# Fitting an antibody to a DUF7344 domain

The site on this DUF7344 domain-containing protein from Haladaptatus posed a mixed chemical problem. Nonpolar helical surfaces lay beside acidic side chains and exposed loops, so an antibody had to cover greasy patches without leaving polar groups stripped of water and unpartnered. All structures and outcomes here were computed from a model, and none was verified by experiment.

Target sequence: MNHPPQTGHPSTRDLTPSIASNVLANATCRTAIQYFSATETDVTDLDELVDYVHEEVATITAPEQARIELVHIHLPKLADYDVIEYDERSEVIRYRSYPQLEAILDLTTQSEGGDEDDG

Starting antibody Fv: VH: QVHLVQSGAEVKEPGSSVTVSCKASGGTFSSEVYSWVRQAPGQGLEWMGGILPGFRAATSAQRFQGRVTFTADESTTTVYMDLSSLRSDDTAVYYCARRGEYYDEETGQYYVAGFDSWGQGTLVTVSS VL: EIVMTQSPATLSLSSGERATLSCRASRSVKNRVAWYQQKPGQAPRLLIYDASRRATGFSARFAGSGSGTEFTLTISSLQSEDSAIYYCQQVLRGARTTFGQGTKVEIK

Predicted structure:
Amino acid sequence: MNHPPQTGHPSTRDLTPSIASNVLANATCRTAIQYFSATETDVTDLDELVDYVHEEVATITAPEQARIELVHIHLPKLADYDVIEYDERSEVIRYRSYPQLEAILDLTTQSEGGDEDDG
Amino acid sequence: QVHLVQSGAEVKEPGSSVTVSCKASGGTFSSEVYSWVRQAPGQGLEWMGGILPGFRAATSAQRFQGRVTFTADESTTTVYMDLSSLRSDDTAVYYCARRGEYYDEETGQYYVAGFDSWGQGTLVTVSS
Amino acid sequence: EIVMTQSPATLSLSSGERATLSCRASRSVKNRVAWYQQKPGQAPRLLIYDASRRATGFSARFAGSGSGTEFTLTISSLQSEDSAIYYCQQVLRGARTTFGQGTKVEIK
């Protein structure tokens, strides 16, 4: 029983200033969410996410640093916001689609003067 | 039910600028993505960019960078497109549209449903 | 940038025939494709979302299918009011999107 798009749907997930601030303020957190766009998957394991974050975030100089930040800070925070599901036993992360968050990450990167376009 | 009403048709000279407005009603506005799409005579749909009003976050398609600006006024629930340095090939109908979302109770997830509300369109004619 | 390519450019059929419209993405967009119907002088209307889900207000004669890079819109019994241009659109993730160039469907 799928529902078509509806204006003003009460269950539309709002993007709160708290969620936006917490995700946008930290490069590791942003990069963790962007992983799912880059890889076309909604499910990954921690080792894959650690490697991606280590490769993409300049201030992270070792995979163990990425692992510590993800496990102790970012994954719990993202799970509390219902952005992901994290199974600590299997170390599997499932991204829960969040179109408004994806939009703000995409739009903010461009409006903050992305790479070379700011002239 | 989001309803979008755009400003009226404009005739502009080359090199000038145009502002098209789009007033939204029936939604939450601040947390919704509003996009601009244009259609030159006899041509297809071309995405120009969009804005998320509550966060003042906006982006444009690469081909319009430097010429287009998107803004929003939360007090009037209105989004604006400003296009500068107009050329004759900017003659088109300009649409605003809202990006729809839906919630699937079976998966517990929100999905994008394309542009489910469109303004009536604004013809901008750039004379030679 | 993800390019959406539609075929054919024009589809001219008799009333009652089955219309098949194709849309190909330059890379996988999963099932994140929307279709629009646009009649002359009107704004586009959302017809299909998520590749196969029909929007409110459209007959069951319209069906979408596909995933990955290949998508199809089918109109099972073409009627005169179905004369329009149909556009596909990728909405894979984020705010950026692209449209196909359109397929014009007309009744002979």

Antibody residues are marked HC (heavy chain) or LC (light chain), and unmarked residues belong to the target. Numbering is sequential along each chain. Each mutant was compared with the baseline, the best design up to that point.

## LC A95Y

LC A95, in CDR-L3, rested against A103 and L107 while its backbone hydrogen-bonded to D106. Tyrosine was predicted to be severely damaging. The mutant could not be placed reliably, perhaps because the ring was too large for a position so close to the helix.

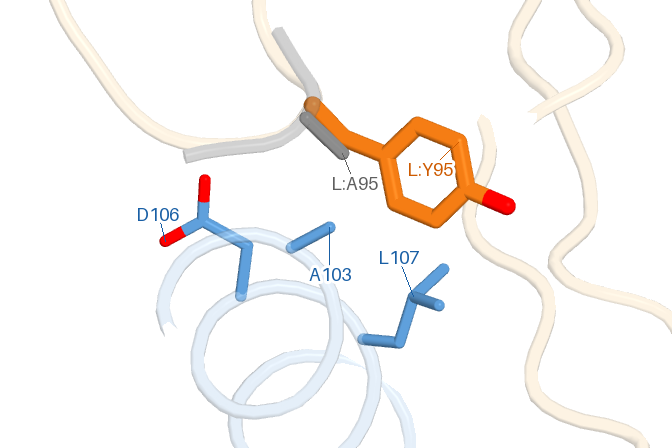
LC A95Y is shown with the old side chain in gray, the new one in orange, and target residues A103, D106 and L107 in blue. In every panel, a dashed line is a polar contact in that particular model; the text counts only contacts that most of the models share.

## LC G94F

The neighboring LC G94 only grazed E102, A103 and D106. With phenylalanine there, the mutant came out far behind in the prediction. No dependable binding geometry emerged. The loop may have needed glycine's small size or its backbone freedom.

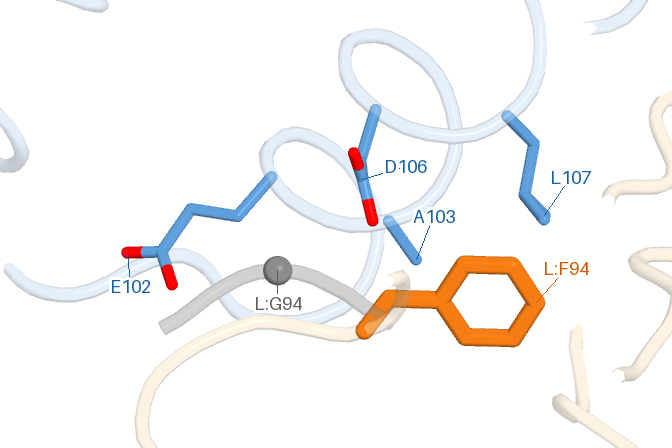
LC G94F is overlaid on the earlier pose, beside target residues E102, A103, D106 and L107.

## HC S31T + HC S117G

HC S31, in CDR-H1, hydrogen-bonded to Q100 through its backbone, while HC S117, in CDR-H3, had no lasting target contact. The pair was predicted to be tolerated, without benefit, and was not kept.

Threonine preserved the bond, as expected for a backbone interaction. In a shifted pose, HC F55 reached T16 and P17, but LC K30 lost its salt bridge to D42 and LC A95 left A103. These changes may have canceled out.

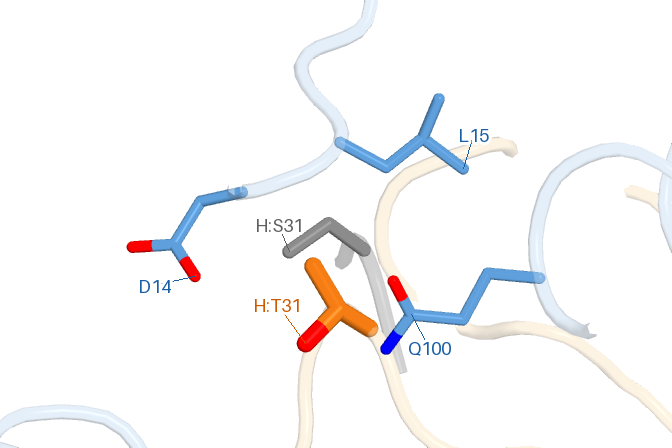
HC S31T appears with target residues D14, L15 and Q100.

## HC L52G + LC G94R

This mutant removed the CDR-H2 leucine side chain that touched I104 and put arginine at the CDR-L3 glycine near E102, A103 and D106. It came out behind in the prediction and had no trustworthy pose. Lost hydrophobic contact or crowding by arginine could have been responsible, but the two substitutions were not separated.

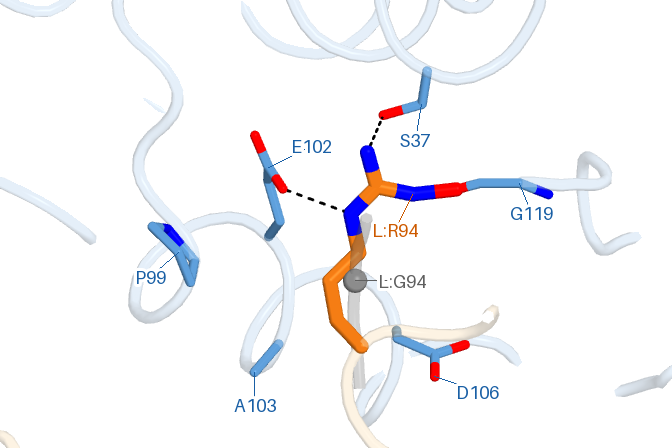
LC G94R is drawn with target residues including E102, A103 and D106.

## HC T59S

HC T59, in CDR-H2, lay against L107 and Q110. Serine was predicted to be advantageous, and this mutant became the baseline.

The pose shifted, and serine kept the L107 contact while hydrogen-bonding to Q110. Removing threonine's methyl group may have let the hydroxyl find a better orientation.

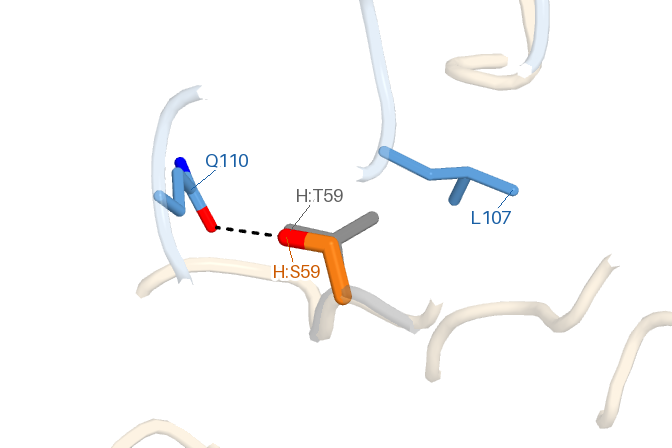
HC T59S is shown beside target residues L107 and Q110.

## HC Y103R

In the new baseline, HC Y103 of CDR-H3 leaned on H9. Arginine put the mutant behind in the prediction.

The new side chain merely brushed S11. HC Y110 gained contact with P99, but HC E101 lost T12. A flexible, charged chain was probably a poor replacement for a flat ring against histidine.

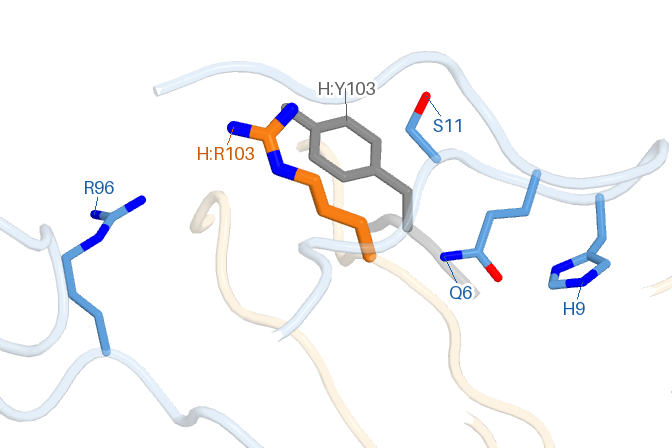
HC Y103R appears with target residues Q6, H9, S11 and R96.

## HC E101L + LC R93I

HC E101, in CDR-H3, touched T12 and P99, while LC R93, in CDR-L3, formed a salt bridge with D42 and contacted E102. Making both nonpolar left the prediction about level, so the baseline stood.

Leucine added a Q100 contact, whereas isoleucine lost the arginine's partners and only skimmed D106. The pose moved, bringing LC K30 to the S37 backbone. A heavy-chain gain may have offset a light-chain loss, though neither was tested alone.

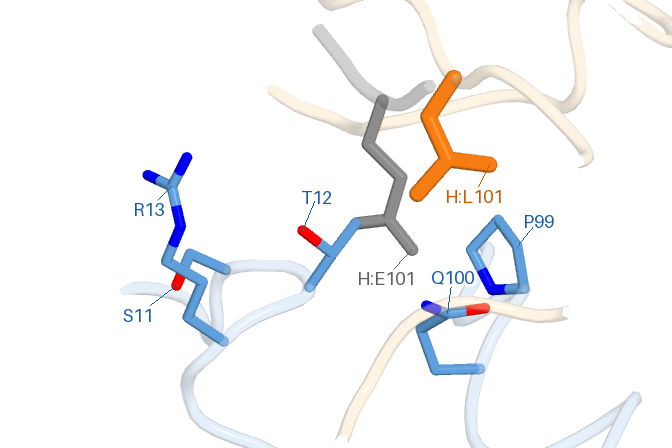
HC E101L is drawn with target residues including T12, P99 and Q100.

## HC L52W

HC L52, which contacted I104, was next changed to tryptophan. The prediction put this mutant far behind. Without a reliable pose the cause remained uncertain, but the double ring plausibly exceeded the available space.

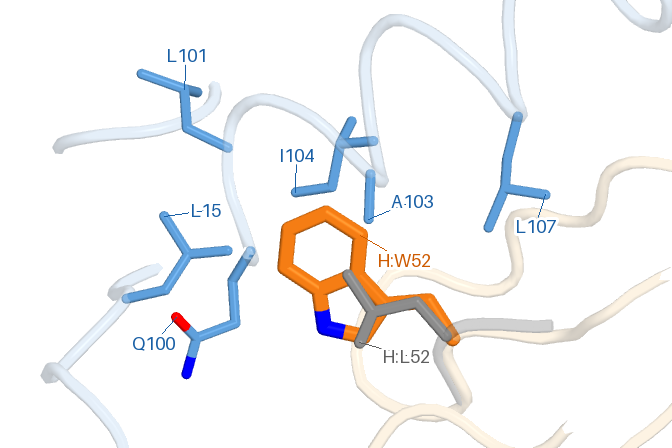
HC L52W is overlaid on the earlier pose, near target residues including L15, Q100 and I104.

## HC V112L

HC V112, in CDR-H3, sat against P99. Lengthening it to leucine was predicted to be damaging.

Leucine still touched P99, but the pose shifted. Although HC Q109 gained a hydrogen bond to the Y95 backbone, HC R99 lost both its hydrogen bond and its packing with P99, and HC E101 left T12. The extra length probably displaced these neighbors.

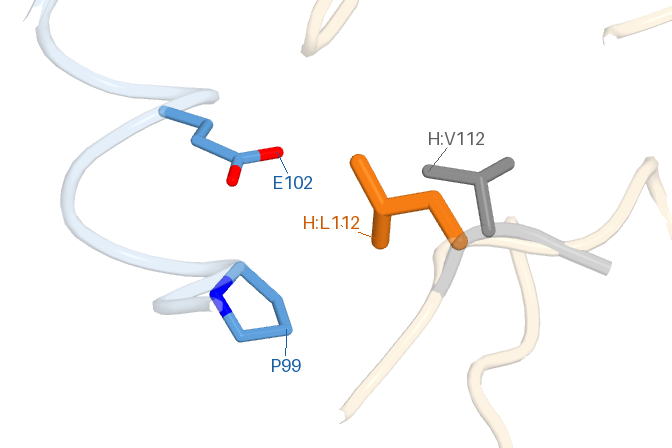
HC V112L is shown near target residues P99 and E102, with the old binder overlaid on the new pose.

## HC Y110Q

HC Y110, in CDR-H3, lay along P10 through R13 and hydrogen-bonded to the P10 backbone, while its own backbone bonded to S97. Glutamine was predicted to be tolerated, but offered no gain and was not retained.

The S97 bond survived, and the residue traded the P10–R13 stretch for P99. This suggested that the ring's extensive contacts were dispensable.

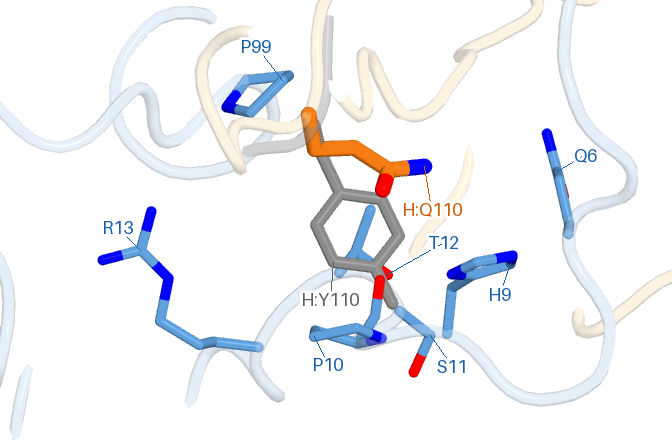
HC Y110Q appears with target residues including P10, S11, T12, R13 and P99.

## LC L92M

LC L92, in CDR-L3, touched E40 in an acidic loop. The methionine mutant came out ahead in the prediction and became the baseline.

Methionine also touched E40, but the pose adjusted around it. LC R32 gained a salt bridge to E40, and LC R93 added hydrogen bonds with E40 and the T41 backbone. The unbranched side chain may have helped by letting these arginines settle against the loop.

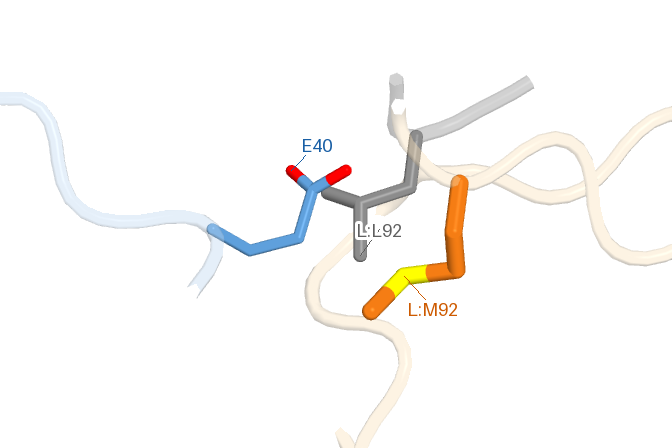
LC L92M is shown beside target residue E40.

## HC G50Y

HC G50, in CDR-H2, made only glancing contact with L107. Introducing tyrosine was predicted to be damaging.

Tyrosine hydrogen-bonded to the A103 backbone, and the shifted pose gained other bonds. However, HC A57 and LC A95 both lost L107, and HC E101 lost a hydrogen bond to Q100. The new polar contacts apparently could not repay the disrupted packing.

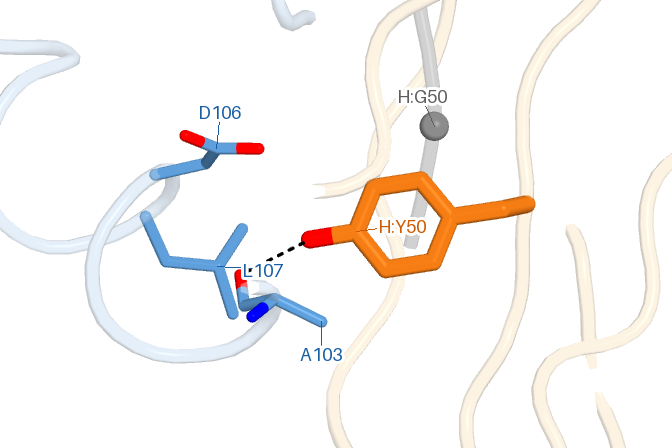
HC G50Y is drawn with target residues A103, D106 and L107.

## HC L52F + HC Y110V

HC L52 still touched I104, and HC Y110 spanned P10 through R13 with its backbone bonded to S97. Together, the substitutions were predicted to be advantageous, and both entered the baseline.

Phenylalanine reached L15 and Q100 as well as I104, while valine touched H9 and kept the S97 bond. As the pose shifted, HC F55 gained T16 and HC A57 lost L107. A single ring may have filled space that tryptophan overfilled, but neither substitution could be credited alone.

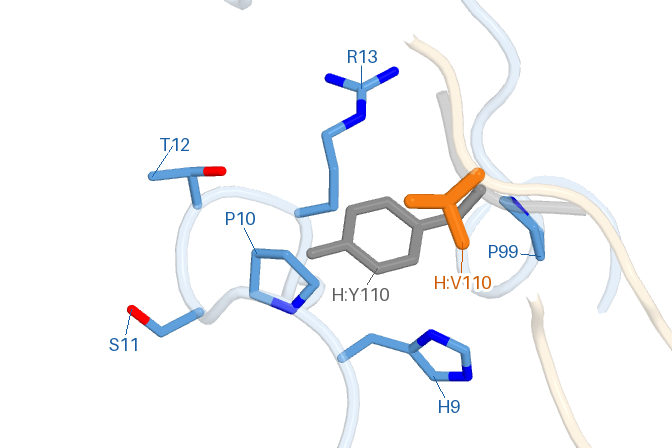
HC Y110V appears with target residues H9 through R13 and P99.

## HC Y34F

HC Y34, in CDR-H1, had no persistent contact with the target. Removing its hydroxyl was predicted to be neutral, and the baseline was unchanged.

Phenylalanine likewise stayed out of the interface, which probably explained the result, although the pose moved and HC V110 lost H9.

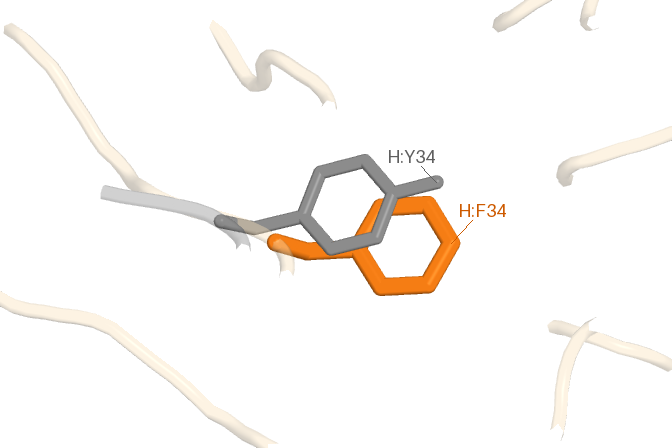
HC Y34F is shown with no target residue near enough to draw.

## What the target wants from a binder

The best design carried HC L52F + HC T59S + HC Y110V + LC L92M. It came out far ahead of the start in the prediction, with a confidently modeled interface.

Final antibody Fv: VH: QVHLVQSGAEVKEPGSSVTVSCKASGGTFSSEVYSWVRQAPGQGLEWMGGIFPGFRAASSAQRFQGRVTFTADESTTTVYMDLSSLRSDDTAVYYCARRGEYYDEETGQVYVAGFDSWGQGTLVTVSS VL: EIVMTQSPATLSLSSGERATLSCRASRSVKNRVAWYQQKPGQAPRLLIYDASRRATGFSARFAGSGSGTEFTLTISSLQSEDSAIYYCQQVMRGARTTFGQGTKVEIK

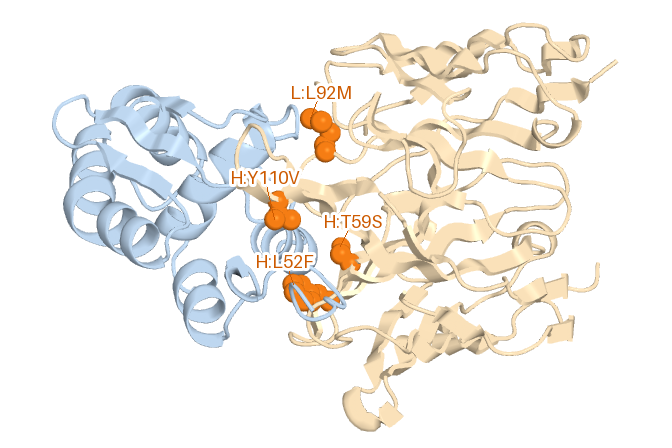
The final complex is shown with the target in pale blue, the binder in pale orange, and side chains that differ from the start as orange spheres.

The predictions favor phenylalanines at HC 52 and HC 55 over the L15 and I104 patch, with a small serine at HC 59 beside L107. In CDR-H3, they favor a compact valine at HC 112, sharing P99 with HC R99 and HC E101. HC 110 accepts varied side chains while its backbone holds S97.

On the acidic side, the favored arrangement has LC R32 paired with E40, LC R93 with D42 and E102, and LC R96 with D106, although LC R93 was replaceable in one double mutant. A flexible methionine at LC 92 suits the position beside E40.

Above all, the predictions favor respecting the tight spaces along the helix bearing A103, I104 and L107. That means keeping LC G94, LC A95 and HC G50 small, and avoiding tryptophan at HC 52.